# Residue swaps in a minibinder against a FAS1 domain protein

Target, a FAS1 domain-containing protein from Hymenobacteraceae: MCLWGQLRTDAQSLTAKLAATASITNQSLGEGIAQKNQLLLDMVTKAGLMPILSNGEEYTLFAPSASALTHHQNDSPDQLKTYLEQHIVKGSLTTEDLKDGADLKTINGNSLRICRKKGELLVSGVKLAKSDQRYLNGVWHQLNGSFQASKSTF

Starting minibinder, 88 residues: MSEREEKSQLMLELVKQGKDFFEEKIREIKATGSKEAIKLALKAMLWFLRVLEFFYKYYRPFLSKEQREYVEKVIEKAAEELKKESLS

A model of the two together, with the target as the first chain:
Amino acid sequence: MCLWGQLRTDAQSLTAKLAATASITNQSLGEGIAQKNQLLLDMVTKAGLMPILSNGEEYTLFAPSASALTHHQNDSPDQLKTYLEQHIVKGSLTTEDLKDGADLKTINGNSLRICRKKGELLVSGVKLAKSDQRYLNGVWHQLNGSFQASKSTF
Amino acid sequence: MSEREEKSQLMLELVKQGKDFFEEKIREIKATGSKEAIKLALKAMLWFLRVLEFFYKYYRPFLSKEQREYVEKVIEKAAEELKKESLS
Repeated sequence: MCLWGQLRTDAQSLTAKLAATASITNQSLGEGIAQKNQLLLDMVTKAGLMPILSNGEEYTLFAPSASALTHHQNDSPDQLKTYLEQHIVKGSLTTEDLKDGADLKTINGNSLRICRKKGELLVSGVKLAKSDQRYLNGVWHQLNGSFQASKSTF
Repeated sequence: MSEREEKSQLMLELVKQGKDFFEEKIREIKATGSKEAIKLALKAMLWFLRVLEFFYKYYRPFLSKEQREYVEKVIEKAAEELKKESLS
């Protein structure tokens, strides 16, 4: 009855030891998705994008709001991939890197326009609710909406 | 489809993605002479292993006994493979 418990303990111990050698922000974007938002995790997995977000390259994730995600939870895998890739930019971009009037190219080739007005930072017309959440392989910016349409109800 | 069936299918899909990812990274490590490429591959394997552990923690209640045993075996094998490649 305890055989699997012994094997599991060994695997958990190795993983715990590896994690303990990391800094305060010792998680990848993939781990961040798993911890923060189960719907986003399900959608990223369905779209086949988890390997990209766990790879050694750096990315910036403009994470849609929870309410925006629910509009897409029944999309096909291909539709989810297209939707989610519009929210991912190559490179580790903080708000300091997001200059007014700049255009960011997403991994699927779309363009996101940066706009700054009176202390407000807008990415493709959408506000950041929480920004500059650093991960081992990039940066997480929480949107107050998503990039699908200009008529976000956020 | 019930919530249990949906969640268990997503867990198994992520496990499949993880197994394919680990196999790819191990092939890259064995094919390269580059220390830098090996370090990147090992880092990516560690990150995906952590994702698998987070997923399993939250999805375990939706899995059958057989599915739990399978997922735990995959995670443990992945951890052993990572340790082996880290030491060589």

In the starting model, binder helix 1 lay along target D42, T45, M50 and P51. Helix 2 covered target E31, A34, L41 and S54 and reached a loop patch including S28, N55, L136 and N137. Helices 2 and 3 also met the target's N-terminal stretch.

All structures and effects here are computed predictions, and real binding may differ. Each step swapped binder residues in the parent, the best design up to that point.

## 1. K25D/E53W/E69V

K25 grazed target N55, E53 hydrogen-bonded to target T15, and E69 leaned on target W4. The swaps were predicted to weaken binding, and the parent stayed. The variant could not be placed reliably, so no contacts explained the loss.

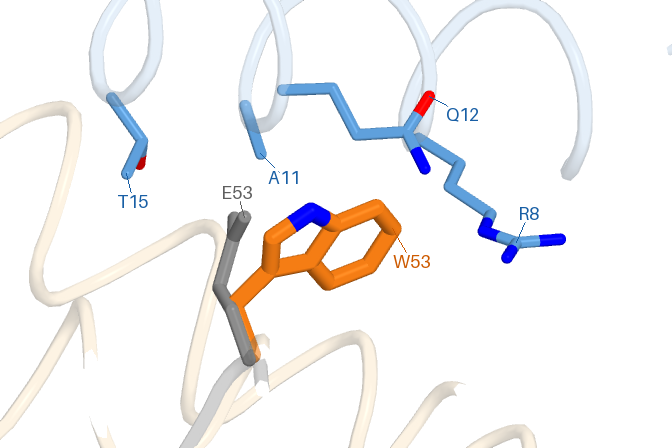
E53W laid onto the parent's pose, with the old side chain gray, the new one orange and target R8, A11, Q12 and T15 blue. The close-ups each come from a single predicted structure, whose polar contacts are dashed; the description keeps to bonds found in a majority of the models.

## 2. W47S/A79I

W47 covered target S54 and the loop patch, and A79 touched target L14. The predicted effect was strongly positive, and both swaps were kept. S47 hydrogen-bonded to target S28 and E31, while I79 stayed against target L14. Either the new bonds or the larger hydrophobic side chain may have helped.

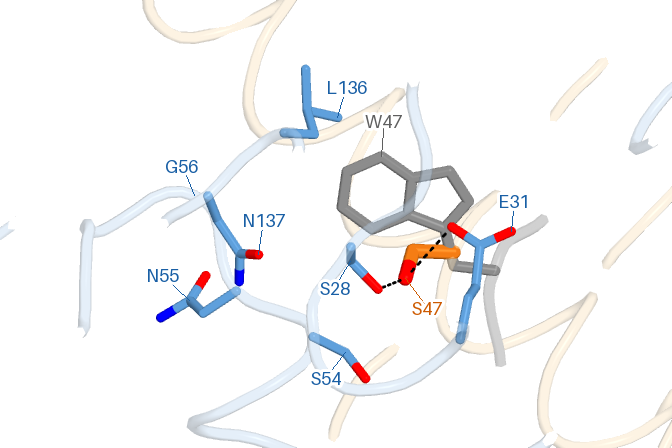
W47S beside target S28, E31, S54 and N55.

## 3. Q17M/S47Q

Q17 hydrogen-bonded to the target's T45 backbone, and S47 to target S28 and E31. This pair was computed to be very unfavorable and was dropped. The binder sat differently, with M17 against target D10, A11 and L14 and Q47 bonded to target Q6. Methionine cannot replace glutamine's hydrogen bond, which may have released helix 1.

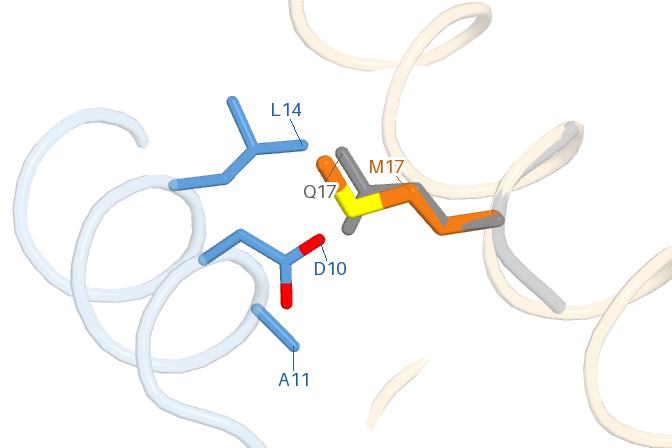
Q17M near target D10, A11 and L14, with the parent laid onto the new pose.

## 4. S8A/L10F/V51Q

S8 had no steady partner, L10 touched target D42, T45 and K46, and V51 nestled against target G30, E31 and M50. Expected to reduce affinity sharply, the swaps were discarded. No dependable complex emerged; burying a polar amide at 51 was one possible cause.

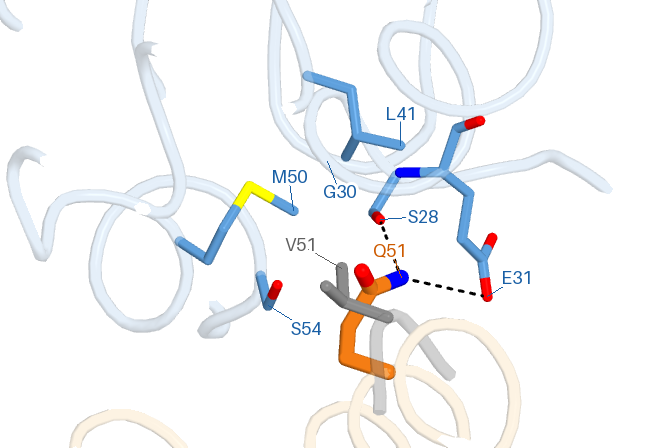
V51Q among target G30, E31, L41 and M50.

## 5. E13L/F54L/I79A

E13 brushed target T45, F54 rested on target A34, and I79 on target L14. The set was predicted to be helpful and became the parent. L13 settled against target T45, L54 reached target A34 and Q35, and A79 met target A11. Binder K7 regained a salt bridge to target D42 lost in step 2. Leucine may suit threonine's methyl group, though no swap was isolated.

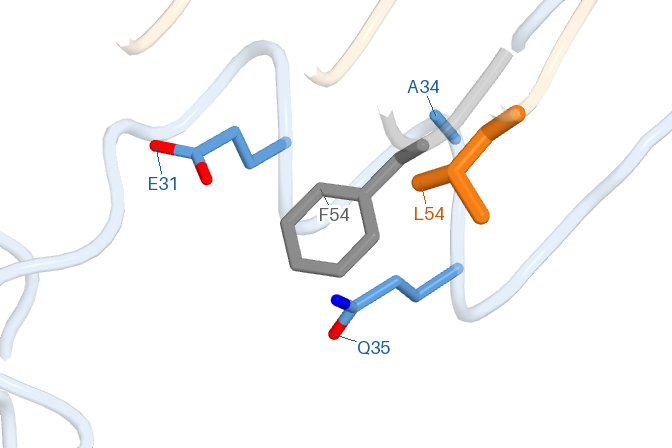
F54L beside target E31, A34 and Q35.

## 6. F48Y/A79L

F48 lay against target M50, P51 and S54, and A79 against target A11. The predicted effect was negative, so the parent stood. Y48 lost target S54, and L79 touched target L7. The added hydroxyl may fit poorly beside the nonpolar methionine and proline.

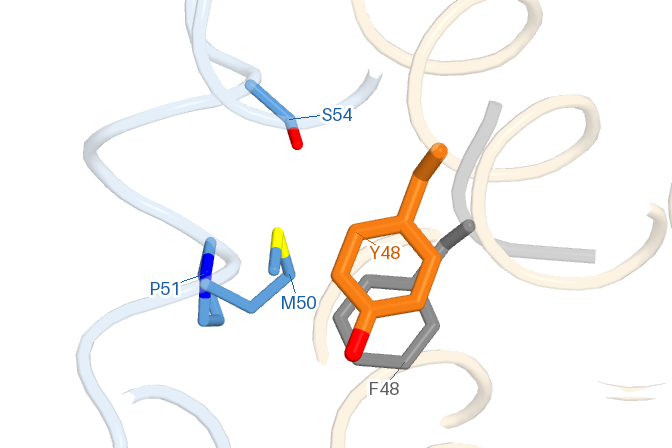
F48Y against target M50, P51 and S54.

## 7. A44E/S47W/F55S

A44 touched target N55, S47 bonded to target S28 and E31, and F55 contacted target L41 and T45. These swaps were predicted to strengthen binding greatly and were carried forward. E44 hydrogen-bonded to the target's G56 backbone, W47 spread over the loop patch, and S55 made little contact, while binder Y59 gained target L41. Since tryptophan had been removed in favorable step 2, its value may depend on the accompanying swaps.

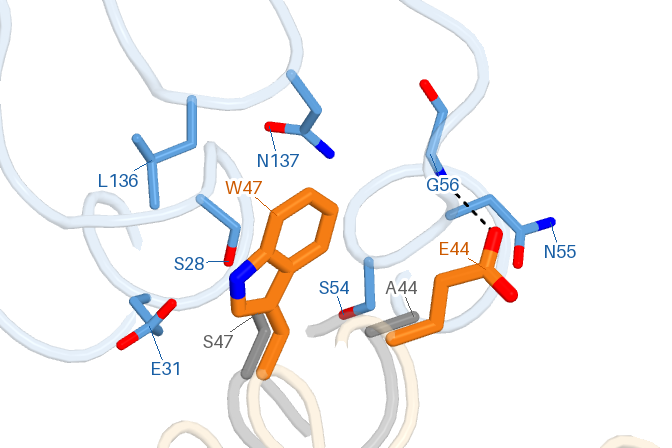
S47W and A44E near target S28, N55, G56, L136 and N137.

## 8. E44H/V51M/Y58I

E44 held the target's G56 backbone, V51 met target G30, E31 and M50, and Y58 touched target Q38. The swaps were predicted to be harmless, without displacing the parent. H44 bonded to target N55, M51 kept valine's partners, and I58 added target L41. Position 51 apparently had room for a longer nonpolar chain.

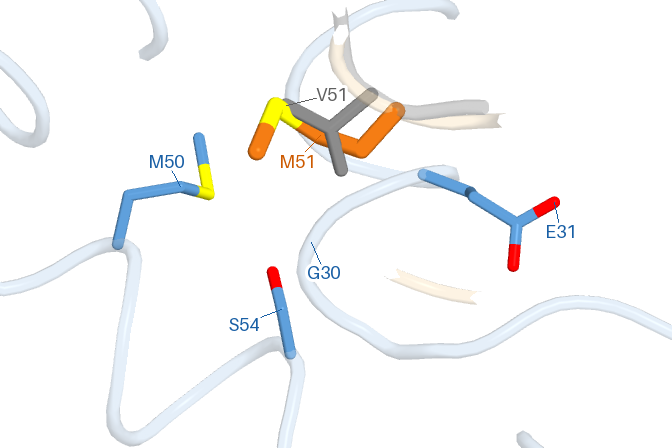
V51M beside target G30, E31, M50 and S54.

## 9. F21L/E44S/W47H

F21 rested on target P51 and S54, while E44 and W47 engaged the loop patch. Predicted binding hardly moved, and the parent remained. L21 only skimmed target P51, but S44 kept the bond to target G56, and H47 bonded to the backbone of target S54 and N55. Polar contacts may have offset the lost packing.

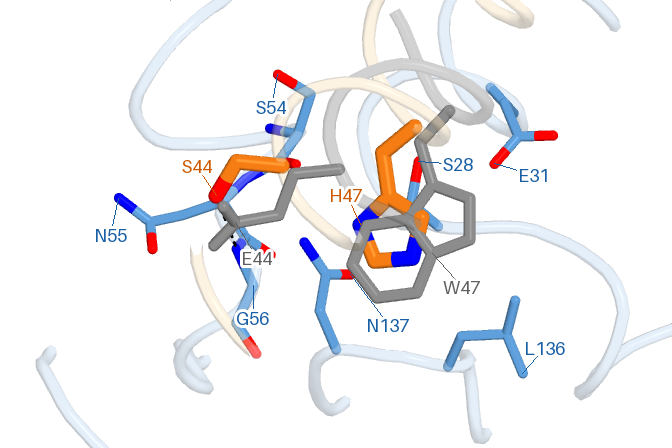
W47H and E44S near target S28, S54, N55 and G56.

## 10. W47F/E76Q

W47 spanned the loop patch; E76 had no lasting target contact. The computed effect was neutral, and neither swap was kept. F47 still reached target S28, S54 and L136, suggesting that a smaller ring sufficed.

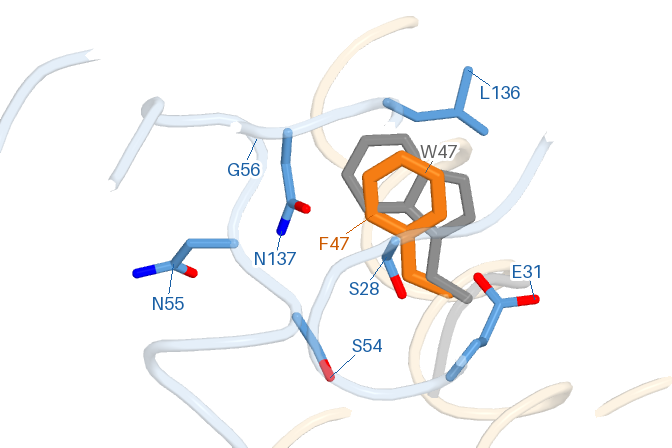
W47F beside target S28, S54, L136 and N137.

## 11. E44S/W47Q/Y58Q

E44 and W47 shared target N55 and G56, and Y58 leaned on target Q38. Affinity was expected to stay about level, leaving the parent in place. The binder shifted, with S44 and Q47 bonding to the target backbone from S54 to G56, and Q58 meeting target L41. Tolerance of Q47 here pointed toward Q17M as the problem in step 3, although the parents differed.

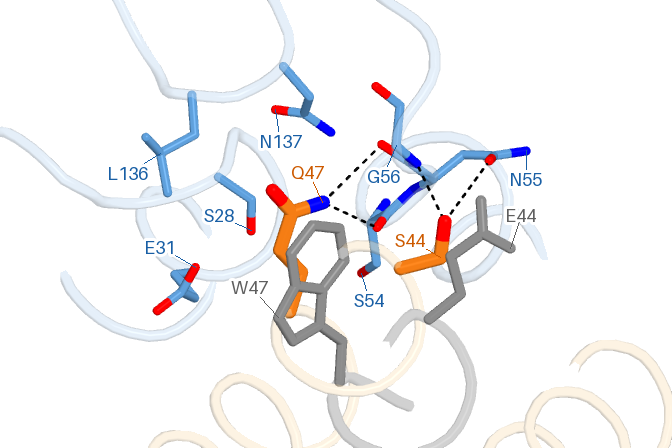
W47Q and E44S near target S28, S54, N55 and G56.

## 12. L13H/W47V/Y59F

L13 touched target T45, W47 covered the loop patch, and Y59 hydrogen-bonded to target D42. The combination was predicted to be harmful and was set aside. H13 still met target T45, but V47 retained only target S54, and F59 only target L41. Reduced loop coverage, the missing hydroxyl or both probably mattered.

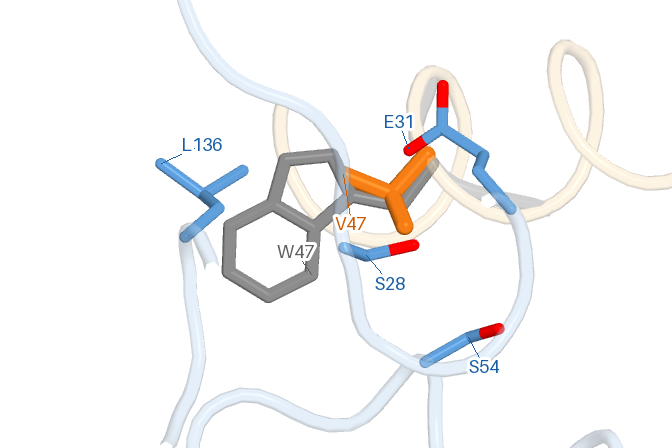
W47V near target S28, E31, S54 and L136, with the parent laid onto the new pose.

## 13. L14Q/E44F

Binder L14 sat against target T45 and M50, and E44 bonded to target G56. Little change in binding was predicted, and the parent was retained. Q14 traded contact with target M50 for a hydrogen bond to target T45. F44 lay on target N55 and G56 without the backbone bond, which therefore seemed dispensable.

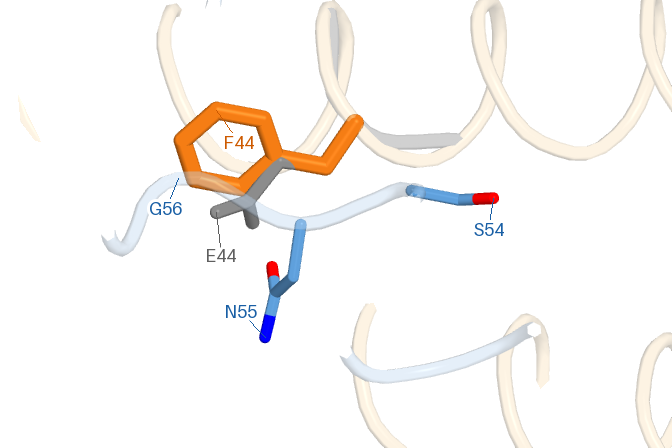
E44F near target S54, N55 and G56, with the parent laid onto the new pose.

## 14. W47L/V51P/Y59K

W47 occupied the loop patch, V51 touched target G30, E31 and M50, and Y59 engaged target L41 and D42. The predicted effect was severely negative, and the variant was dropped. It had no reliable placement. Proline may have disrupted helix 2, though the other swaps also replaced interface residues.

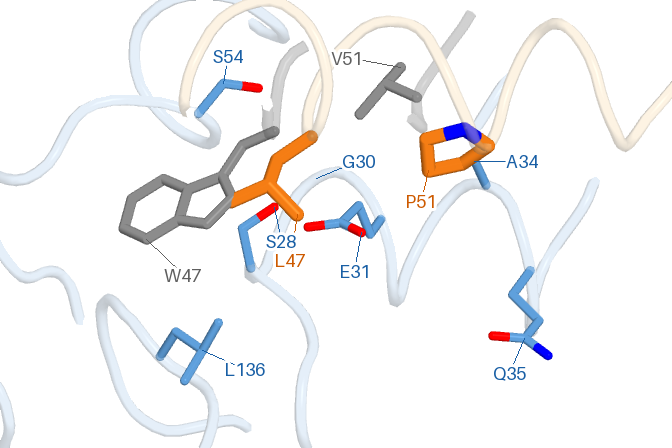
W47L and V51P laid onto the parent's pose, near target S28, G30, E31 and S54.

## 15. L13A/L14Y/F21I

Binder L13 and L14 both touched target T45, and F21 covered target P51 and S54. The swaps were predicted to weaken binding substantially and were not kept. A13 lost contact, Y14 met target T45 and M50, and I21 kept only target P51. Binder Q17 and K25 lost their hydrogen bonds, perhaps because the redistributed bulk unseated helix 1.

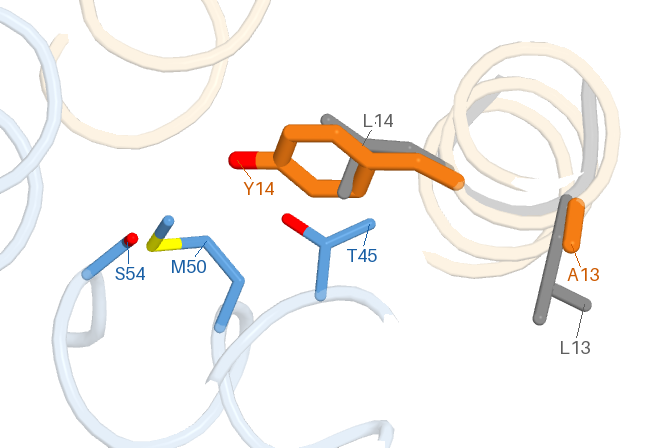
L14Y and L13A near target T45, M50 and S54, with the parent laid onto the new pose.

## 16. L14Q/E44I/F48I

Binder L14 contacted target T45 and M50, E44 target N55 and G56, and F48 target M50, P51 and S54. This set was computed to be unfavorable, so the parent held. The binder shifted; Q14 and I44 stayed in contact, but I48 merely grazed target S54. Because step 13 tolerated Q14 and a hydrophobic residue at 44, F48I was the likeliest cause.

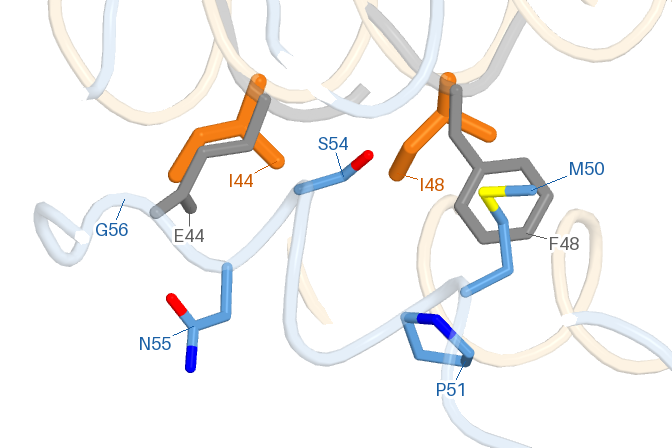
E44I and F48I beside target M50, P51, S54, N55 and G56.

## 17. E44A/W47F

E44 bonded to target G56, next to W47 on the loop patch. The pair was predicted to be harmless but was not adopted. A44 touched target N55, and F47 kept most of tryptophan's partners, again suggesting that neither parent residue was essential.

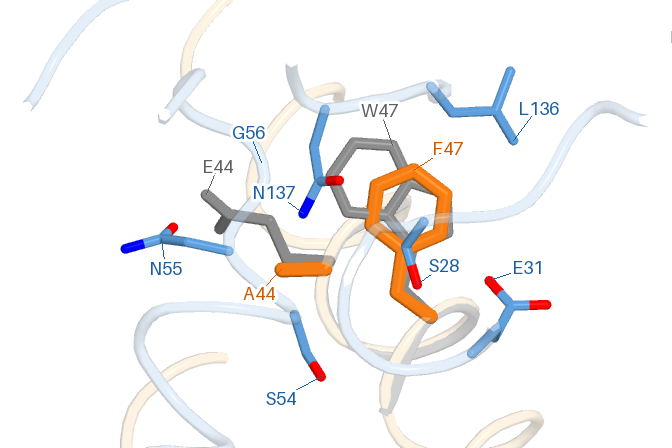
W47F and E44A near target S28, N55, L136 and N137, with the parent laid onto the new pose.

## The best design and what the target favors

The best design came from step 7: MSEREEKSQLMLLLVKQGKDFFEEKIREIKATGSKEAIKLALKEMLWFLRVLELSYKYYRPFLSKEQREYVEKVIEKAAEELKKESLS

It differed from the start by E13L/A44E/F54L/F55S, a combination expected to enhance affinity greatly, and its interface was modelled with confidence.

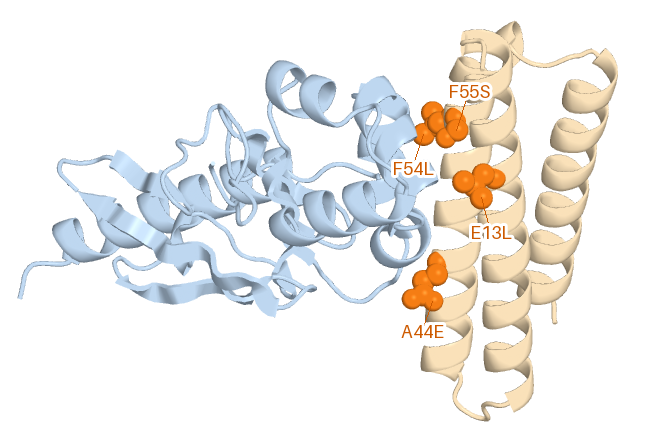
The final complex, with the target pale blue, the binder pale orange and side chains differing from the start as orange spheres.

Swaps always came in groups, so preferences at single positions remain inferences. On binder helix 1, the predictions favored leucines at 10, 13 and 14 along target D42 to M50, and F21 over target P51. Polar anchors accompanied them: K7 to target D42, Q17 to the target's T45 backbone, and K25 to target N55.

On helix 2, they favored F48 against target M50 and P51, nonpolar valine or methionine at 51, L54 beside a small S55, and Y59 bonding to target D42. Positions 44 and 58 were permissive, and 47 accepted either an aromatic ring or a hydrogen-bonding side chain. The predictions argued against sets with glutamine or proline at 51, tyrosine or isoleucine at 48, valine or leucine at 47, no hydrogen bond from 17 or 59, or a bulky residue at 14 alongside smaller ones at 13 and 21.